Minibinder mutations against an Amedibacterium intestinale single-stranded DNA-binding protein

Target sequence: MNLSVFVGNVKEKPELMETPNGKFYAKVVISVERAFQNSEGITERDDIEFIFWNGLAKPFVDGVEKGSIVSVKARVQSRKYKNTKKETKLDYEFIVEKYSILVDKK

Starting binder: ERIYRVTFNARVEDPGGVASVYAAQESTDLDELIRIVRKLIDFVLDDDDPDYREKFEALARALREVLEELESQ

Backbone model:
């Protein structure tokens, strides 16, 4: 298992979602700055989508806003899907196991 | 106006798994960055998996060195 801690800024206020089975979740994009500059001297950011399931989702959504500084402890999970041409594609999901809001919203 | 920055990117790996920490933050408020790094250390050490405890303890020790540098500013 790969268990990773990311620190970044919430890119947009997340929305609490619900599956047809009644499970709550939130998909949250966290903007993470790279530790290095590109060939043009610019520090780039990676926008990483994290999934908060069940009991994690509502407290996180209620506790953050755009720009909140947060940390997440997440694992990587693969996902296969078919595009409109019926081709099988591989994607990855970051599943949040724990989080901390490092700077509280005002 | 002065900008303070923290960059930390490290991992600990063995046949049982990989633990990693990636953090890059900046602020004009040094005390804010110090609080962020302190909270991050506590969060890194907040571990439910005994197979990962030693890995995260090593990462937290490295983070404490970063904290000491910030506090010496």
């Amino acid at each position: 298992m790969n268990l990773s801690v990311f620190v970044g800024n919430v890119k947009e206020k997340p929305e609490l979602m619900e599956t047809p089975n009644g499970k709550f979740y939130a998909k949250v994009v966290i903007s993470v700055e790279r530790a290095f500059q590109n060939s043009e001297g610019i520090t780039e950011r990676d926008d990483i989508e994290f999934i908060f399931w069940n009991g994690l989702a509502k407290p996180f959504v209620d506790g953050v806003e755009k720009g909140s500084i947060v940390s997440v402890k997440a694992r990587v999970q693969s996902r296969k899907y078919k595009n409109t041409k019926k081709e099988t594609k591989l994607d990855y999901e970051f599943i949040v196991e724990k989080y901390s809001i490092l700077v509280d919203k005002k | 106006e002065r900008i303070y920055r923290v960059t930390f990117n490290a991992r600990v790996e063995d046949p049982g798994g990989v633990a990693s920490v990636y953090a890059a933050q900046e602020s004009t408020d040094l005390d804010e960055l110090i609080r962020i790094v302190r909270k991050l250390i506590d969060f890194v050490l907040d571990d439910d998996d005994p197979d990962y405890r030693e890995k995260f303890e090593a990462l937290a020790r490295a983070l404490r060195e970063v904290l000491e540098e910030l506090e010496s500013q």

All structures and binding effects here are computed estimates, untested by experiment.

1. Problem: What does Y52→F, in the binder's second helix, do to the starting design?
Solution: Predicted affinity is essentially unchanged, and the starting design remains the current lead. Phenylalanine still rests against target M1 and L3 but loses the hydrogen bond to the M1 backbone, suggesting that tyrosine's hydroxyl is dispensable.

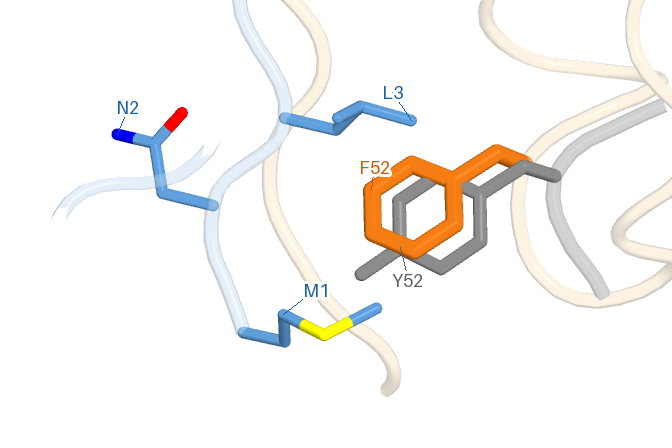
Y52→F beside target M1, N2 and L3, with the old side chain gray, the new one orange and target residues blue. These views use one predicted model apiece and draw its polar contacts as dashes; the text goes by what most predictions agree on, which may be fewer bonds.

2. Problem: How does Y22→G + I36→M, in the second strand and first helix, fare?
Solution: Predicted binding is far weaker, with no reliable binding arrangement. In the current lead, Y22 pairs through its backbone with target V5 and V7, while I36 touches target L102 and V103. Flexible glycine may destabilize the strand, but either mutation could be responsible.

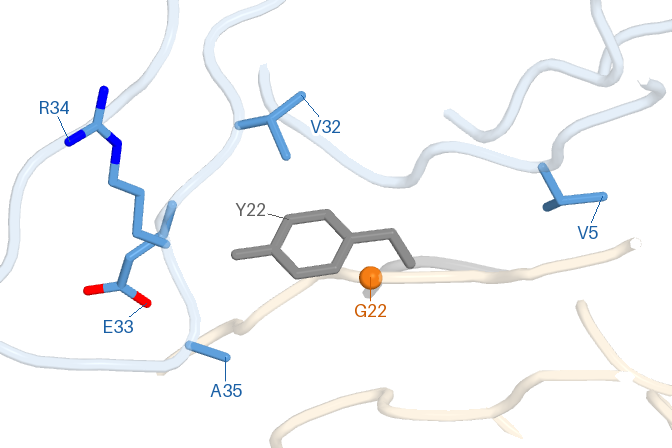
Y22→G, laid onto the earlier design's pose, near target V5 and V32 to A35.

3. Problem: What about Y22→L alone?
Solution: Predicted affinity falls sharply, again without a dependable complex. Leucine could make the same backbone bonds to target V5 and V7, so the aromatic ring may help hold this strand in place.

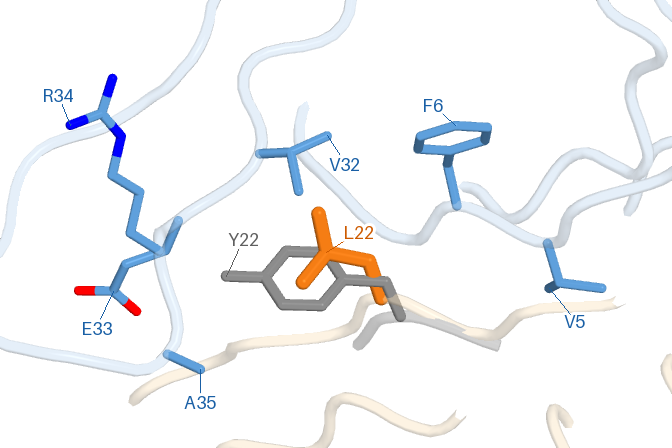
Y22→L near target V5, F6 and V32 to A35.

4. Problem: How does F43→M + Y52→M, one mutation in each helix, compare?
Solution: Predicted binding is much stronger, and this variant becomes the current lead. M43 keeps contact with target V5, S71, V72, K73 and S100, giving up K98 and Y99. M52 lies against target M1 and L3 without tyrosine's hydrogen bond. Elsewhere, binder G16 and V18 gain backbone bonds to target M1 and N2. Flexible methionine may let the strands pair more fully, though this variant cannot separate the two mutations.

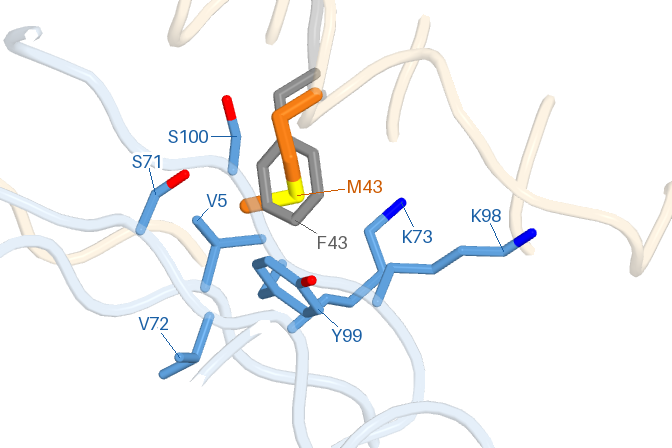
F43→M among target V5, S71 to K73 and K98 to S100.

5. Problem: What follows from L40→Y in the first helix?
Solution: The predicted effect is strongly negative. Tyrosine keeps leucine's contact with target V7 and adds L102, so the contacts do not explain the drop. A larger, more polar side chain may fit this hydrophobic spot poorly.

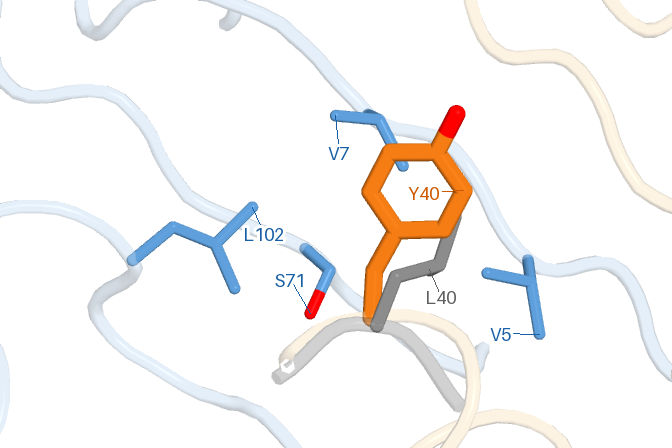
L40→Y near target V5, V7, S71 and L102.

6. Problem: How does A23→L, in the second strand, fare?
Solution: Predicted affinity rises, and the current lead now carries F43→M + Y52→M + A23→L. Both side chains touch target V7, but leucine probably covers that nonpolar surface better. Binder I36 also gains contact with target I69, while binder T7 and Y22 lose contact with target A35 and S4, respectively.

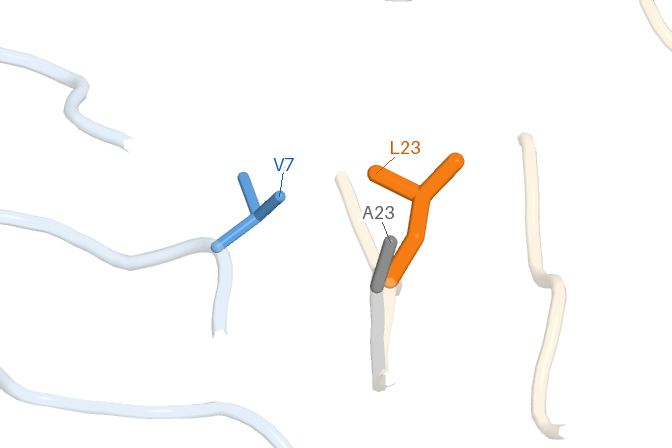
A23→L beside target V7.

7. Problem: What does N9→E + M43→F, in the first strand and first helix, do?
Solution: Predicted binding holds steady, so the current lead stays. Binder position 9 only grazes target A35 with either residue. F43 regains target K98 and Y99, but the broader contact brings no net benefit in this combination.

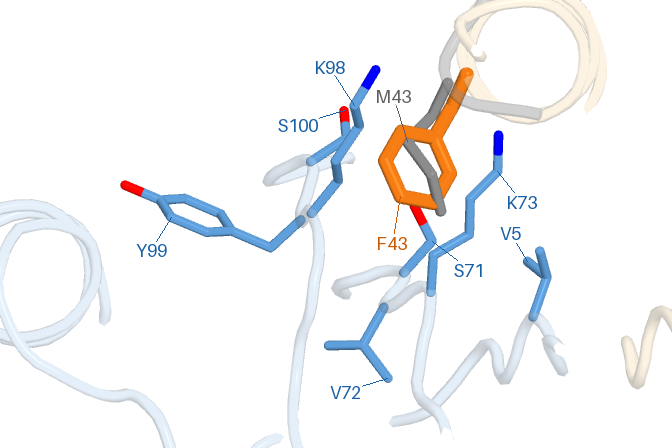
M43→F among target V5, S71 to K73 and K98 to S100.

8. Problem: How does V18→A + M43→Q, in the second strand and first helix, compare?
Solution: The predicted effect is neutral. A18 stops packing against target N2 but retains its backbone bonds to M1, N2 and L3, which probably matter more. Q43 gives up hydrophobic contact with target V5 and V72, keeps S100, and hydrogen-bonds to the K98 backbone, perhaps in compensation.

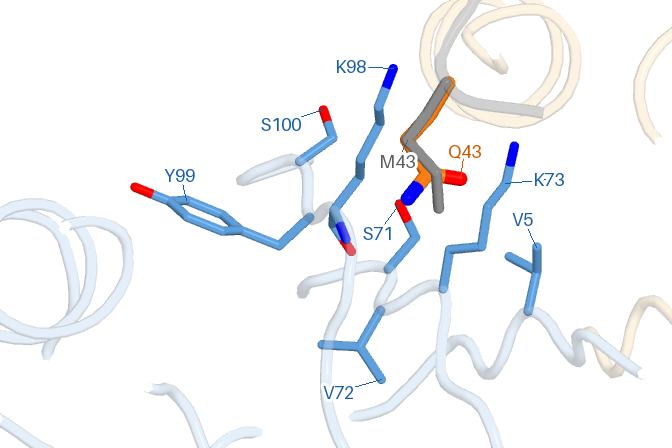
M43→Q among target V5, S71 to K73 and K98 to S100.

9. Problem: What comes of A24→N + D49→I, in the second strand and the loop between the helices?
Solution: Predicted affinity hardly moves. Alanine only touched target E33, whereas asparagine also bonds to its backbone and reaches A35. Isoleucine settles against target M1, which aspartate merely brushed. These additions may be too peripheral to matter.

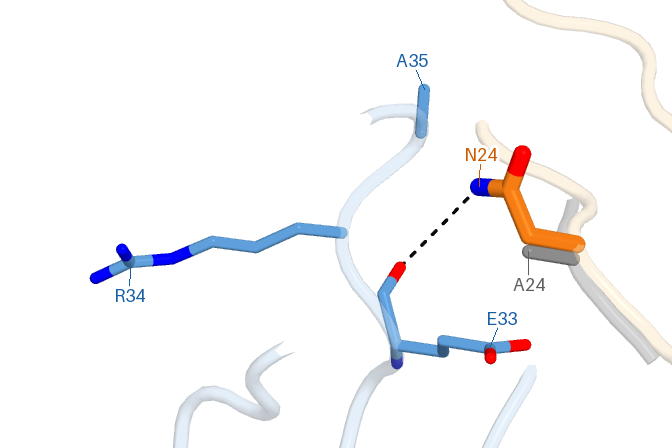
A24→N beside target E33, R34 and A35.

10. Problem: What does M43→F do by itself?
Solution: This variant is an equally good predicted binder, and M43 stays. Phenylalanine again reaches target K98 and Y99, while binder D46 gains a hydrogen bond and D48 loses a salt bridge, both with K98. The tie points to Y52→M as the likelier source of variant 4's gain, although it has not been tried alone.

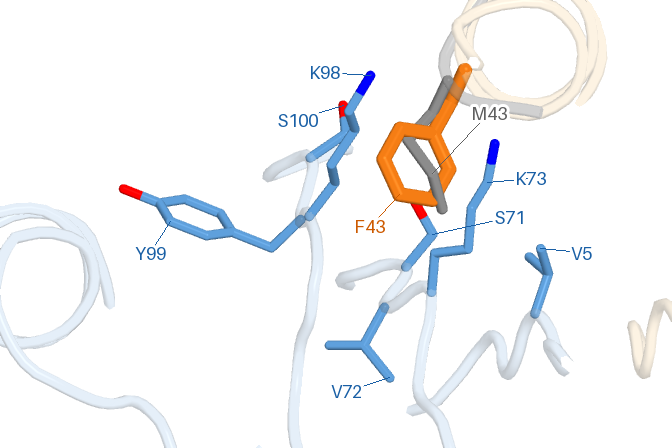
M43→F among target V5, S71 to K73 and K98 to S100.

11. Problem: How does A19→W + E32→F, in the second strand and first helix, fare?
Solution: Predicted affinity drops steeply, and no credible complex emerges. A19 previously just skimmed target L3, and E32 touched target V103. Tryptophan may crowd the paired strands, but the mutations' effects cannot be separated.

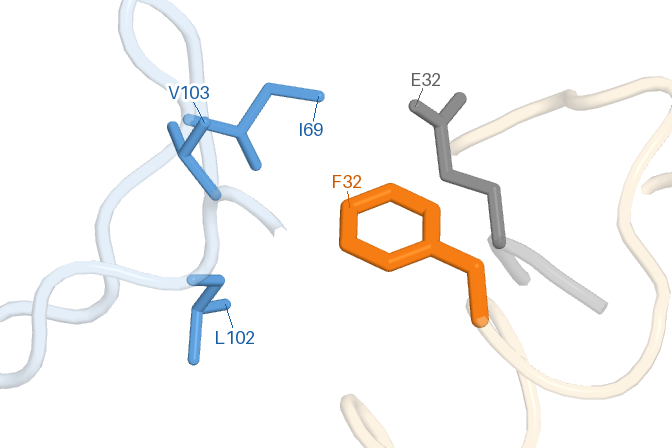
E32→F near target I69, L102 and V103.

12. Problem: What about S20→W + V44→I, also in the second strand and first helix?
Solution: This is a far poorer predicted binder, with its placement uncertain. S20 had paired with the backbone of target L3 and V5 and hydrogen-bonded to S4, while V44 touched V5 and bonded to K73. Extra bulk at either site could disrupt this close fit.

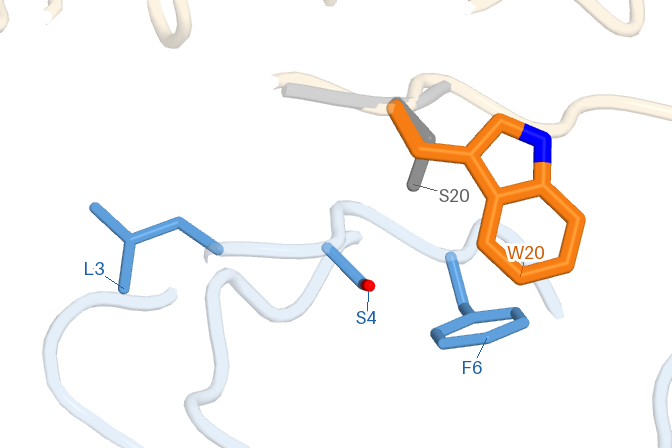
S20→W near target L3, S4 and F6.

13. Problem: What is the effect of D46→E + F56→Y, in the interhelical loop and second helix?
Solution: Predicted binding is much weaker. The longer glutamate still touches target K98 but loses aspartate's salt bridge to it and the backbone bond to K73. Y56 retains contact with target L3, V5 and K73 and adds a bond to the L3 backbone. Lost loop bonds or the cost of burying a hydroxyl could explain the decline.

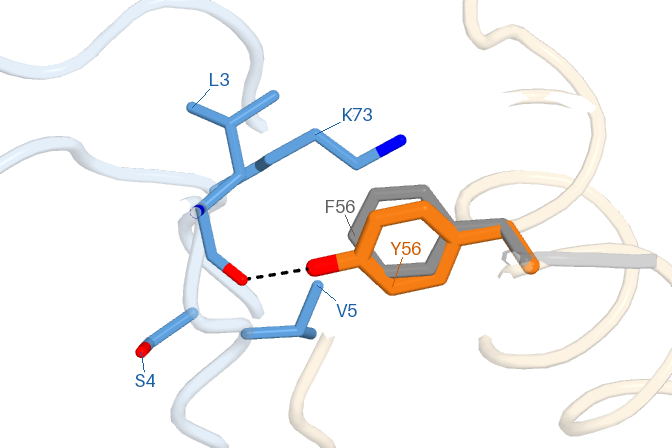
F56→Y among target L3, S4, V5 and K73.

14. Problem: How does N9→Y + F56→A, in the first strand and second helix, compare?
Solution: Predicted affinity falls a long way. Unlike asparagine, Y9 bonds to the backbone of target E33 and R34 and lies against R34 and A35. Alanine, however, abandons F56's contacts with target L3, V5 and K73, and the bonds from binder G16 to target M1 and from V18 to N2 disappear. A cavity left by the ring is a plausible cause.

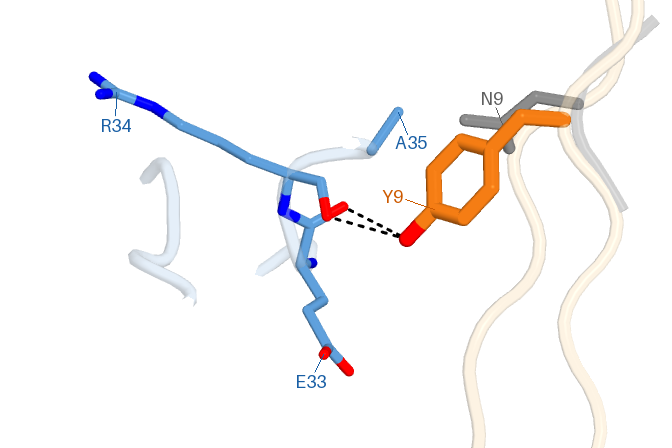
N9→Y beside target E33, R34 and A35.

15. Problem: What follows from E32→V + D48→S, in the first helix and the loop after it?
Solution: The predicted effect is negative. The shorter valine scarcely reaches target V103, and uncharged serine forfeits the salt bridge to target K98. Binder D46 also loses its backbone bond to target K73. Either mutation may contribute.

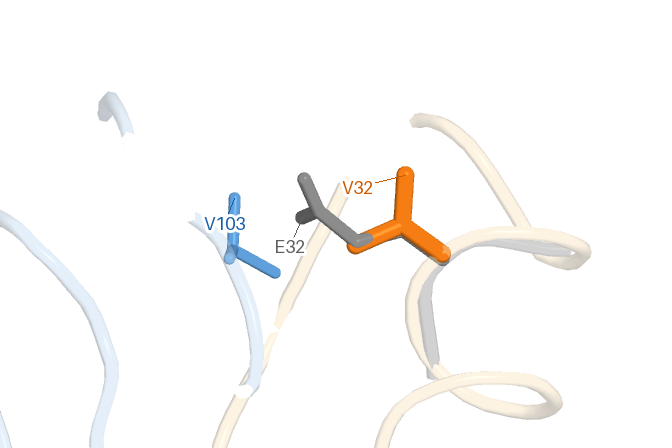
E32→V near target V103.

16. Problem: How does L23→I + L40→Y, in the second strand and first helix, fare?
Solution: Predicted binding weakens greatly. Both positions keep contact with target V7, and Y40 adds V5 and S71, including a bond to the V5 backbone. Yet binder Y22 shifts from target F6 toward V32 and E33, and G16 and V18 lose their bonds to target M1 and N2, respectively. Given variant 5, tyrosine is the likelier cause, perhaps by distorting the fit.

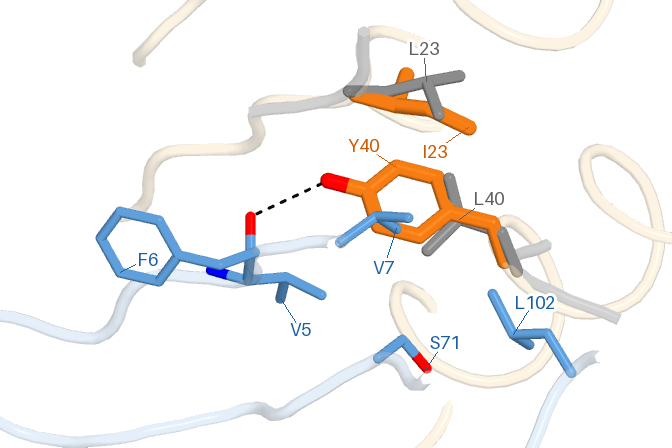
L23→I + L40→Y near target V5, F6, V7, S71 and L102.

17. Problem: What does Y22→W + E32→F, in the second strand and first helix, do?
Solution: This variant is a poorer predicted binder. W22 preserves the pairing with target V5 and V7 and the contact with F6, consistent with a role for an aromatic ring. F32 trades target V103 for I69 and D104, binder I36 loses V103, and binder D29 approaches the similarly charged target D104. That rearrangement may be costly, though neither mutation is isolated.

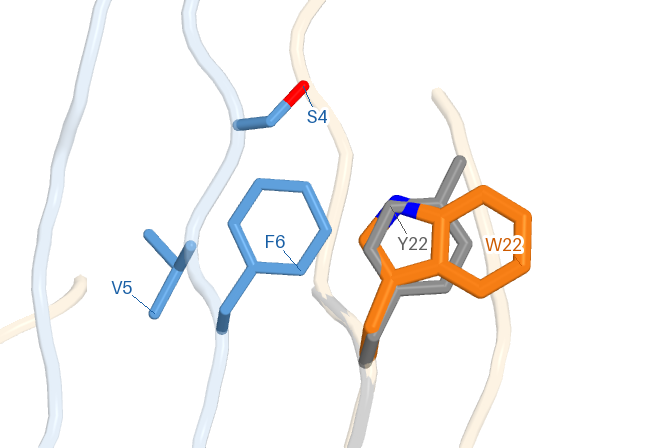
Y22→W beside target S4, V5 and F6.

The best design overall is variant 6, carrying A23→L + F43→M + Y52→M. It has a confidently modeled interface and much stronger predicted binding than the start.

Final binder: ERIYRVTFNARVEDPGGVASVYLAQESTDLDELIRIVRKLIDMVLDDDDPDMREKFEALARALREVLEELESQ

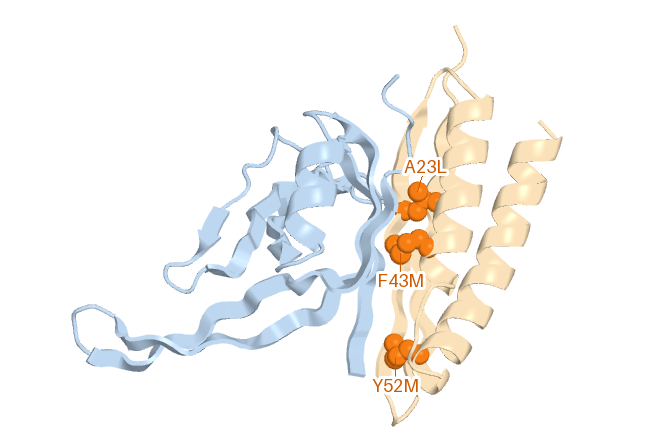
The final complex, with the target pale blue, the binder pale orange and the side chains that differ from the start as orange spheres.

The predictions favor a binder that pairs its backbone with target M1 to V7 through G16, V18, S20 and Y22, keeping an aromatic side chain at 22. Hydrophobic residues cover the adjoining surface: L23 and L40 on target V7, I36 on I69, L102 and V103, M52 on M1 and L3, and F56 on L3 and V5. Binder position 43 accepts methionine or phenylalanine, and glutamine in the combination tried. The aspartates at 46 to 48 complement target K73 and K98.

The predictions argue most clearly against leucine at binder position 22 and tyrosine at 40. Paired mutations also suggest avoiding glycine at 22, tryptophan at 19 or 20, and changes to E32, D46, D48 or F56.